# Designing a nanobody against a COQ4 homolog

A histidine, set in a loop between a phenylalanine and a leucine, offers a binder both a ring to pack against and nitrogens for hydrogen bonding. It belongs to our target, the mitochondrial ubiquinone biosynthesis protein COQ4 homolog from Rhabditida, shown here as what may be a single domain.

Target sequence: MIAAMSEVTVLPSILKKIHSRMENDVEGRVILSKKPRVNESTVDRNYLRSLPDGTFGREYERFLEKLKTSPDNRPPVKYIDDLDLLYVMQRYRETHDFTHTILEMKPNMLGEVTVKYFEAIQLGLPMCISAAIFGGARLGPKHRQLFTTYYLPWIVETAIKCRLFIALDWESRFHLPISDIQKELGFQPFSLDK

Starting nanobody: QVQLVESGGGLVQPRGSLRLSCAASGFTFSEYTMSWYRQAPGKEREMVSTILAASSYTNYSDSVKGRFTISRDNAKNTVYLHMNSLKPEDTAVYYCNASSRRPTPWGQGTQVTVSS

This is the structural model for those sequences.
């Protein structure tokens, strides 16, 4: 359903706007030019396992291992005929798990809804917006209270203040501590209590 | 075939300065992120600083921030670490590495010793 929705709901004007924002980022220009892929053939999981605890690459590998999954190997997006806009959609899909890792959002209901709000604010993609709204509506009362009180204010501020995540050269940052990347991006990690 | 050759280390007094150099060959230097690491006796190698290929973004560990500066010269295939206000705690073997999606070989390193 998510893959079919991304293929059907893609608005060329929204993808063009994301592409333009990436072009205005020095790393985004290189990403759009070289079109790096994130999949089983491009990600060296043995290297990532060798990285110190708390680094982006090590924690990304833990994320994949916990879910018993691999870097994105879903079928390619078919219904976008502009190759540059197609790449933008592919990069979004392939970097989604990076977003979970950097934001320290677990792949549970609260984490997924929180990441979808982040992506909806940064990208404006219809599929992200609908997933954020419907995911929020499916939260039980306790989780909804936690989300609206703590997660939502934090994620809205973070998404607005942070540089465009899709534009970053994430693969060149695997060796860096997550805390240093968070400082680079200018946000505080989520915390339920002070 | 990847080679990384560190140089510029030595014995220096506290609050002194050194400039380390790392000559790189066997890959397209201008396309790679470069990092400095250090390893003190009995400790694990730790990242000190990083400079990205595609941007002027630089990163420093908290222990060296404000005192060390990383730079690169793509024409000379060289990355530098300018170290100021040196402390005895900075005593270590310093290594450069092409930080990327996969490992690259380590060089011999260069010894920096700050007298107590």
């Amino acid at each position: 359903m998510i893959a079919a929705m991304s293929e059907v709901t893609v608005l060329p004007s929204i993808l063009k706007k994301i592409h333009s924002r990436m072009e205005n980022d020095v790393e985004g220009r290189v990403i759009l030019s070289k079109k790096p892929r994130v999949n089983e053939s491009t990600v060296d999981r043995n290297y990532l396992r060798s990285l110190p605890d708390g680094t982006f690459g090590r924690e990304y590998e833990r994320f994949l291992e916990k879910l018993k999954t691999s870097p994105d190997n879903r079928p390619p997006v078919k219904y976008i005929d502009d190759l540059d806009l197609l790449y933008v959609m592919q990069r979004y899909r392939e970097t989604h798990d990076f977003t979970h890792t950097i934001l320290e959002m677990k792949p549970n209901m609260l984490g997924e809804v929180t990441v979808k709000y982040f992506e909806a604010i940064q990208l404006g993609l219809p599929m992200c917006i609908s997933a954020a709204i419907f995911g929020g509506a499916r939260l039980g009362p306790k989780h909804r209270q936690l989300f609206t009180t703590y997660y939502l204010p934090w994620i809205v501020e973070t998404a607005i203040k942070c540089r465009l995540f899709i534009a970053l050269d994430w693969e060149s940052r695997f060796h860096l501590p997550i805390s240093d990347i968070q400082k680079e991006l200018g946000f505080q990690p989520f915390s339920l209590d002070k | 075939q990847v080679q990384l050759v560190e140089s510029g280390g030595g014995l220096v007094q506290p609050r002194g300065s050194l400039r380390l150099s790392c000559a790189a060959s066997g890959f397209t230097f201008s396309e790679y992120t470069m990092s400095w690491y250090r390893q003190a006796p009995g400790k694990e190698r730790e990242m000190v600083s990083t400079i990205l290929a595609a941007s002027s973004y630089t990163n420093y560990s908290d222990s060296v921030k404000g005192r060390f500066t990383i730079s690169r010269d793509n024409a000379k295939n060289t990355v530098y670490l300018h170290m100021n206000s040196l402390k005895p705690e900075d005593t270590a073997v310093y290594y450069c590495n092409a930080s990327s999606r996969r490992p690259t070989p380590w060089g011999q390193g260069t010894q920096v010793t700050v007298s107590s």

Numbering runs sequentially along each chain and follows no antibody scheme. All structures and effects on binding are a prediction model's estimates, presumably sensible but never measured. Each round makes one replacement in the nanobody and compares it with the baseline, the best design so far.

## CDR3 and the target's Glu171

What does R101N, in the binder's CDR3 loop, do to the starting design?

Result: it is predicted to impair binding severely. Arg101 packs against the target's Glu171, whereas the asparagine variant has no reliable placement on the target. Asparagine is shorter and uncharged, so it probably makes a poor partner for this acidic residue. The baseline stays.

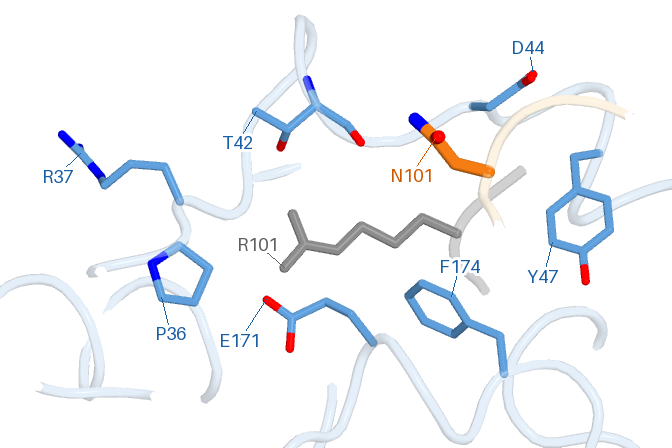
R101N laid onto the earlier pose near Arg37, Thr42 and Glu171, with the old side chain gray, the new one orange and target residues blue. Dashes in these pictures mark polar contacts in a single prediction; the text goes by what most predictions agree on, which may be fewer bonds.

## Around the target's His175, Leu176 and Asp180

How does S35T fare in CDR1?

Result: computed binding goes up, and this becomes the baseline. Like the serine, Thr35 hydrogen-bonds to the target's His175, although the binder's Ser99 stops packing on that ring. The added methyl may steady the hydroxyl, but the contacts alone do not explain the gain.

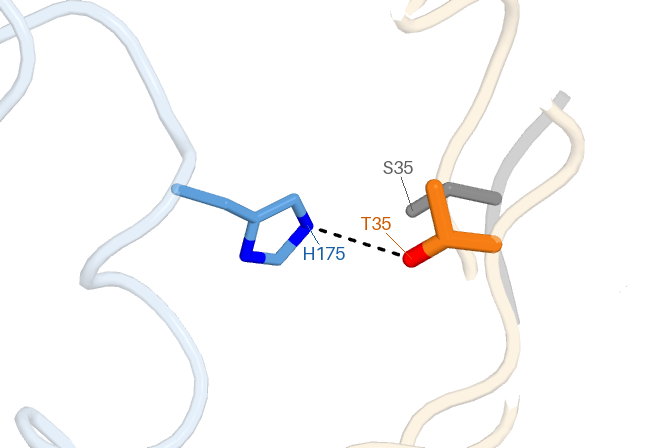
S35T beside the target's His175.

What about N59K in CDR2?

Result: the variant scores far below the baseline and is dropped. Asn59 packs on the target's Leu176 and hydrogen-bonds to Asp180; with lysine, the model cannot settle on a pose. A positive charge near aspartate sounds attractive, but this chain may be too long for the gap.

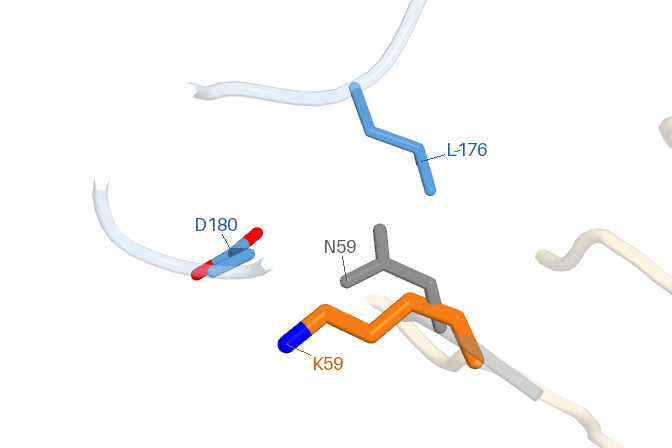
N59K near the target's Leu176 and Asp180.

Back in CDR1, what follows from T35Y?

Result: it is expected to hurt a great deal, so Thr35 stays. The threonine's hydrogen bond to the target's His175 gives way to an uncertain complex. Tyrosine also has a hydroxyl, but carries it at the end of a large ring that probably does not fit.

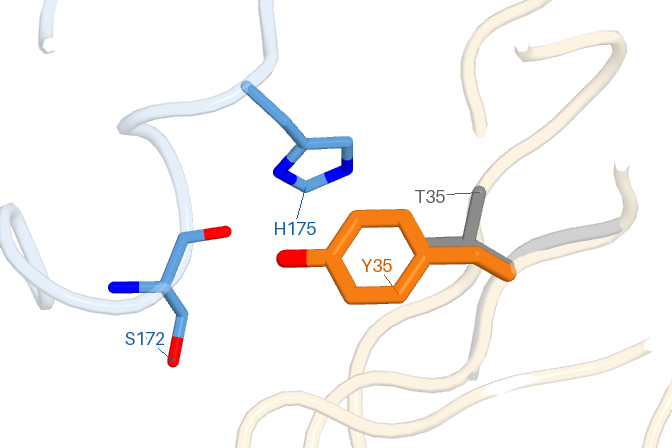
T35Y laid onto the earlier pose, with the target's Ser172 and His175.

How does N59S compare with the baseline?

Result: it is predicted to be about neutral and is not kept. Ser59 preserves the hydrogen bond to the target's Asp180 but loses the packing on Leu176. Elsewhere, the binder's Leu52 meets Arg173, and Ser55 takes over from Ser56 in bonding to Glu27, while Tyr57 leaves Leu176 and Arg101 leaves Thr42. Taken with the lysine result, this suggests that position 59 suits a short polar side chain.

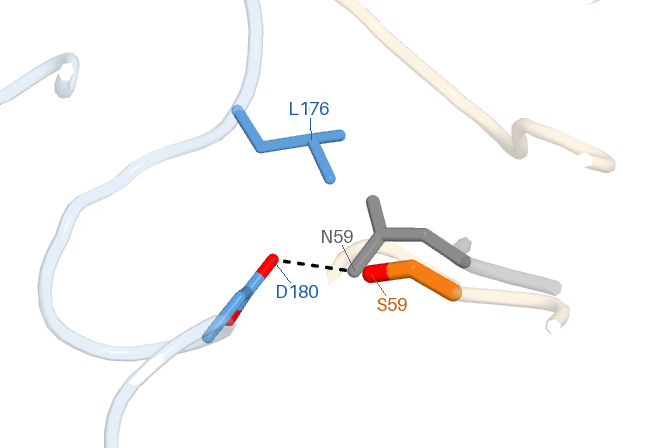
N59S with the target's Leu176 and Asp180.

What happens with T50V, also in CDR2?

Result: computed binding drops sharply, leaving the baseline unchanged. Thr50 hydrogen-bonds to the target's His175 and packs on Leu176, but the valine variant yields no dependable pose. Valine has nearly the same shape with a methyl in place of the hydroxyl, so polarity seems to matter in this baseline.

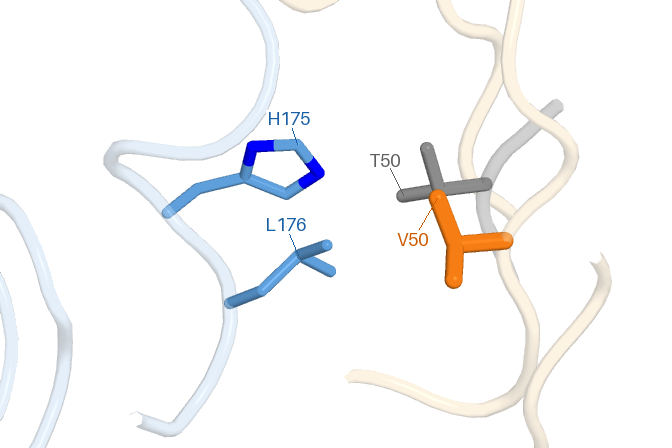
T50V beside the target's His175 and Leu176.

## CDR3 along the target's Arg37 to Tyr47

What is the effect of R102H in CDR3?

Result: it is predicted to be strongly deleterious and is set aside. Arg102 only grazes the target's Asp44 and Tyr47, yet with histidine the docking becomes uncertain. Such light contacts do not explain the loss, though a positive charge near Asp44 may help.

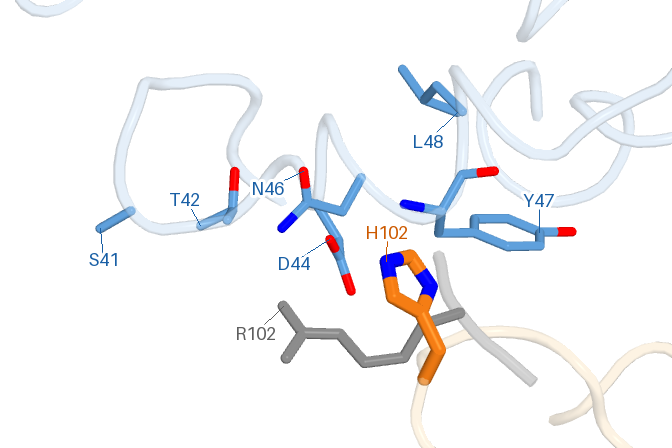
R102H laid onto the earlier pose near the target's Thr42, Asp44 and Tyr47.

One position earlier, how does R101Y do?

Result: it scores far below the baseline, which stands. In this baseline, Arg101 hydrogen-bonds to the backbone of the target's Arg37, packs on Thr42 and Glu171, and forms a salt bridge with Glu171. Tyrosine offers bulk without the charge, and no convincing pose emerges.

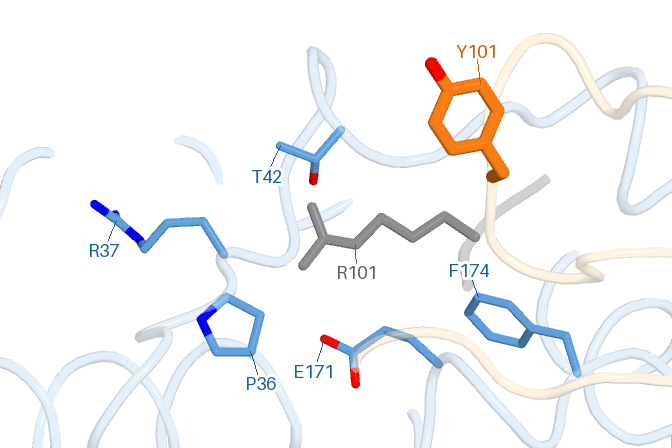
R101Y laid onto the earlier pose among the target's Arg37, Thr42 and Glu171.

And R101H?

Result: this is also expected to hurt badly, and the arginine stays. The model finds no trustworthy arrangement for the variant. Histidine can donate hydrogen bonds, but it is mostly uncharged and probably too short to span the target's Arg37 backbone and Glu171.

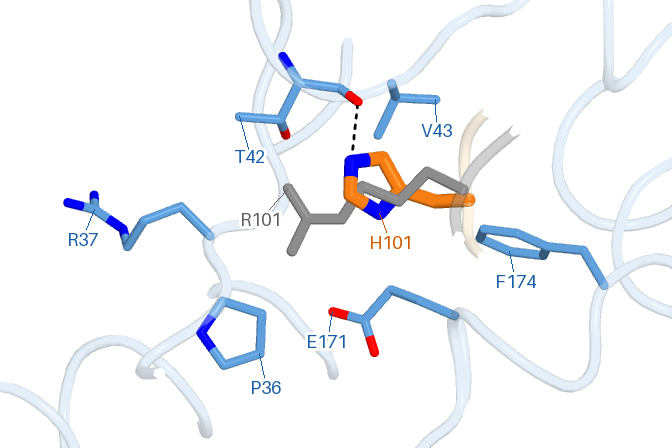
R101H near the target's Arg37, Thr42 and Glu171.

## From the target's Glu171 to Glu184

What does Y57N do in CDR2?

Result: computed binding falls steeply, so Tyr57 is retained. Its ring packs on the target's Leu176 and Glu184, while the asparagine variant cannot be placed with confidence. A small amide presumably covers too little of that surface.

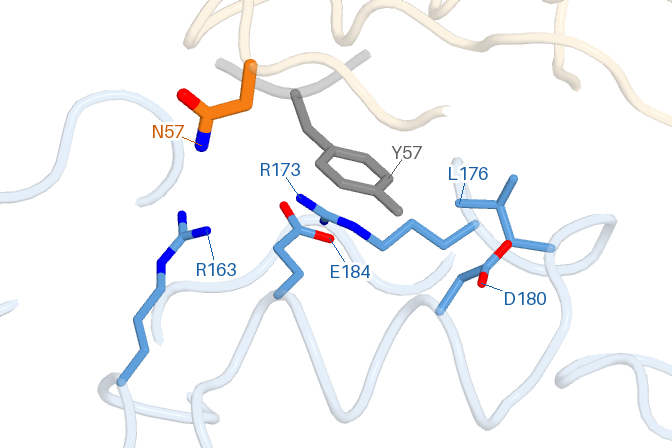
Y57N near the target's Leu176, Asp180 and Glu184.

How does S100T fare in CDR3?

Result: it is predicted to impair binding greatly and is discarded. Ser100 merely brushes the target's Glu171 and Ser172, but adding a methyl leaves the pose unresolved. These contacts do not account for that; branching next to the backbone might disturb the loop.

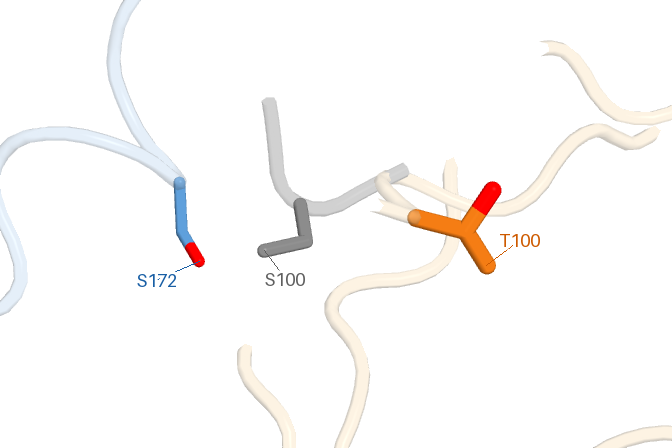
S100T laid onto the earlier pose beside the target's Ser172.

What comes of T33Q in CDR1?

Result: the replacement scores well below the baseline and goes no further. Thr33 hydrogen-bonds to the target's Ser172, and with glutamine no stable pose is predicted. Glutamine is polar too, but its longer chain may overshoot such a close partner.

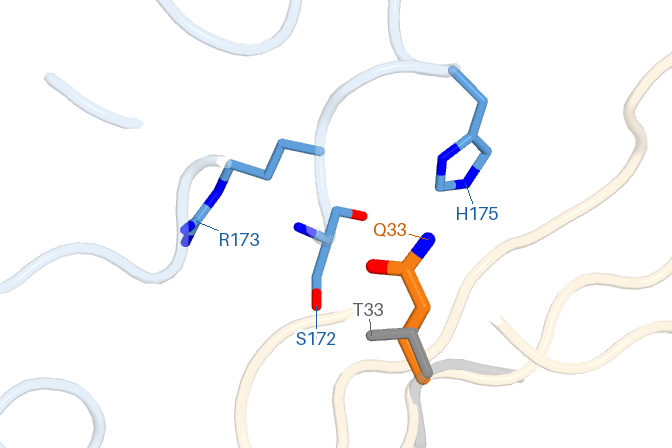
T33Q laid onto the earlier pose near the target's Ser172, Arg173 and His175.

## CDR3 beside the target's Asp44 and Glu171

Returning to CDR3, what does R102Y bring?

Result: it is predicted to be highly deleterious, and Arg102 remains. The arginine's faint contacts with the target's Asp44 and Tyr47 give way to an unreliable pose. Both rings tried here give up a long, flexible, positive side chain, which may be their shared problem.

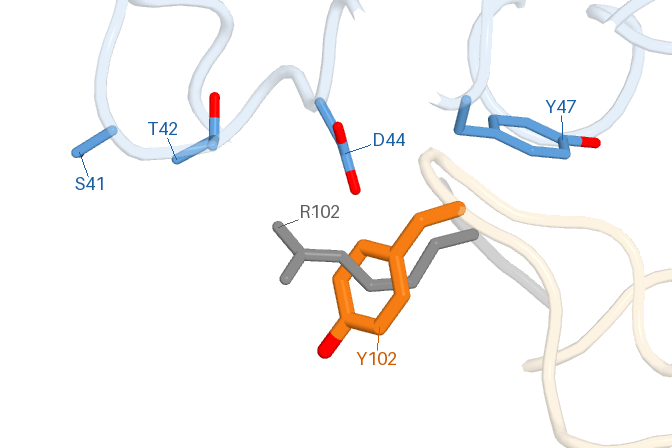
R102Y near the target's Thr42, Asp44 and Tyr47.

What about R101D?

Result: computed binding goes far down, and the baseline holds. No credible pose replaces the one in which Arg101 links the target's Arg37 backbone and Glu171. Aspartate would bring a like charge toward Glu171, but neutral replacements fare badly too, so losing arginine's reach and charge is the likelier common cause.

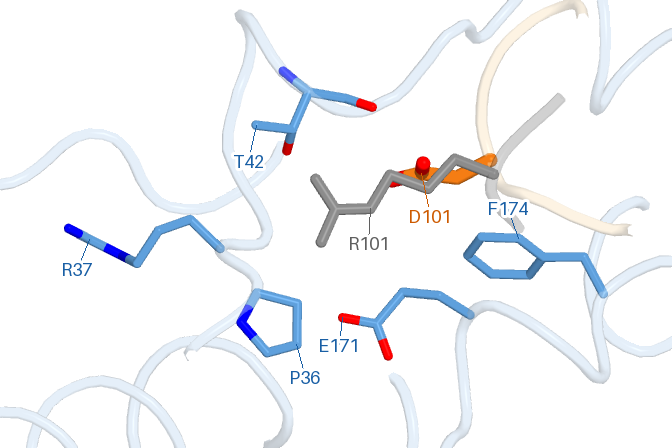
R101D near the target's Arg37, Thr42 and Glu171.

How does S100Y compare?

Result: it is predicted to improve binding and becomes the baseline. Where serine brushed the target's Glu171 and Ser172, Tyr100 just reaches Lys34. In CDR2, Leu52 gains packing on Ser172 and Arg173, and Ala54 on Val30, while Ser56 loses its hydrogen bond to Glu27 and Tyr57 its packing on Leu176. The benefit may come from this resettling, since the ring itself touches little. Size evidently does not explain the threonine result.

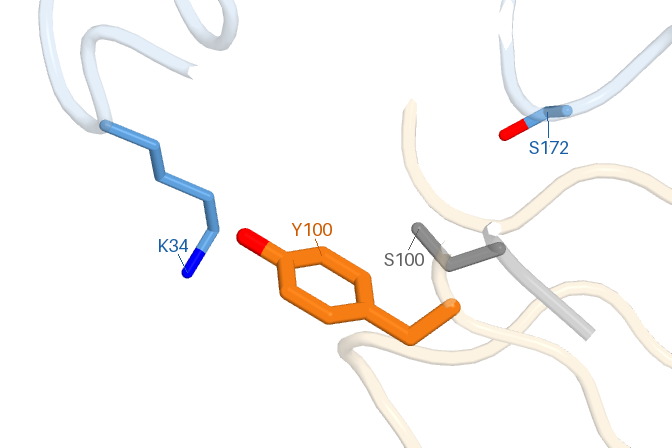
S100Y with the target's Lys34 and Ser172.

What happens next door with S99F?

Result: it is expected to help, and it is carried forward as the new baseline. Ser99 had no consistent target contact, whereas Phe99 packs on the target's Tyr47, Ser172, Phe174 and His175. Its ring plausibly fills an empty space lined with other rings.

The binder's Thr33 also gains a hydrogen bond to the Ser172 backbone and packs on His175. Ala54 trades Val30 for Val26, Leu52 leaves Ser172, and Thr50 loses its hydrogen bond to His175, which therefore seems dispensable in this setting.

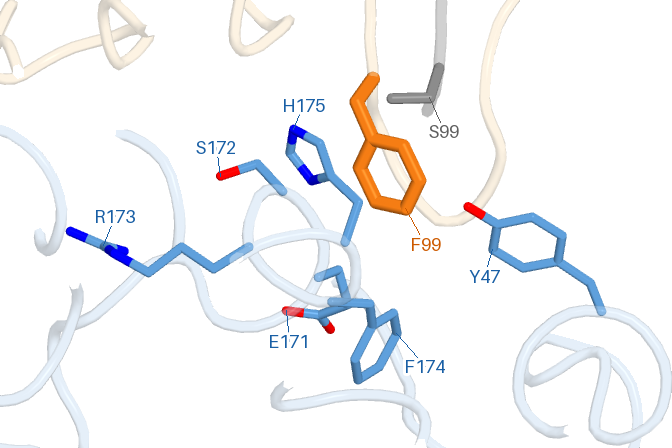
S99F among the target's Tyr47, Ser172, Phe174 and His175.

## CDR2 and the target's Val26 to Val30

What does A54Y do in CDR2?

Result: it scores about level with the baseline and is not adopted. Ala54 packs on the target's Val26 and Glu27, and tyrosine keeps that packing while extending to Val30. There is apparently room for a ring, but more contact brings no clear predicted gain.

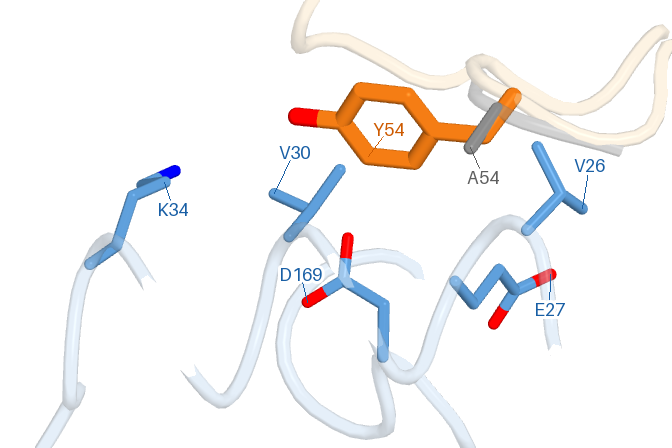
A54Y against the target's Val26, Glu27 and Val30.

## The whole interface

The best design combines S35T, S100Y and S99F. It scores far above the starting nanobody, and its interface is predicted with confidence.

Final sequence: QVQLVESGGGLVQPRGSLRLSCAASGFTFSEYTMTWYRQAPGKEREMVSTILAASSYTNYSDSVKGRFTISRDNAKNTVYLHMNSLKPEDTAVYYCNAFYRRPTPWGQGTQVTVSS

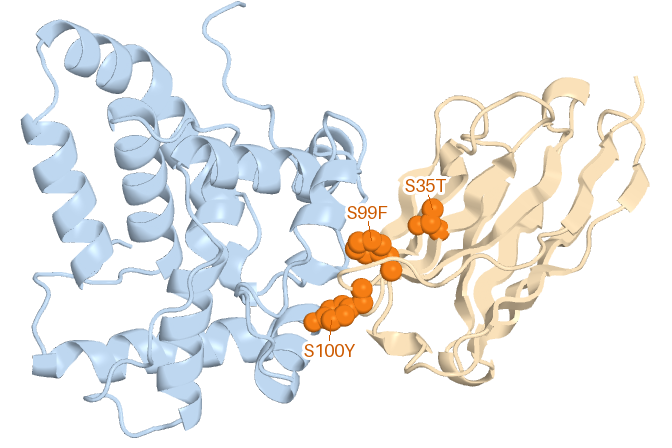
The final complex, with the target pale blue, the binder pale orange and the side chains that differ from the start as orange spheres.

The predictions favor surrounding the target's Ser172 to Leu176 loop with small polar groups and a well-placed ring. On the binder, that means threonines at 33 and 35 bonding to Ser172 and His175, threonine at 50 against Leu176, and phenylalanine at 99 among Tyr47, Phe174 and His175. Tyrosine is preferred at 100, where it packs on Glu171 and Ser172 in the final model.

They also favor arginines at 101 and 102, the first reaching the target's Arg37 backbone and Glu171, the second ending in a salt bridge with Asp44. In CDR2, position 57 suits tyrosine against Glu184, position 59 takes asparagine or serine for bonding to Asp180, and position 54 accepts alanine or tyrosine.

The models argue against replacing either arginine, putting long or bulky side chains at 33, 35 or 59, or shrinking Tyr57. Even modest changes, such as valine at 50 or threonine at 100, can carry a large predicted cost.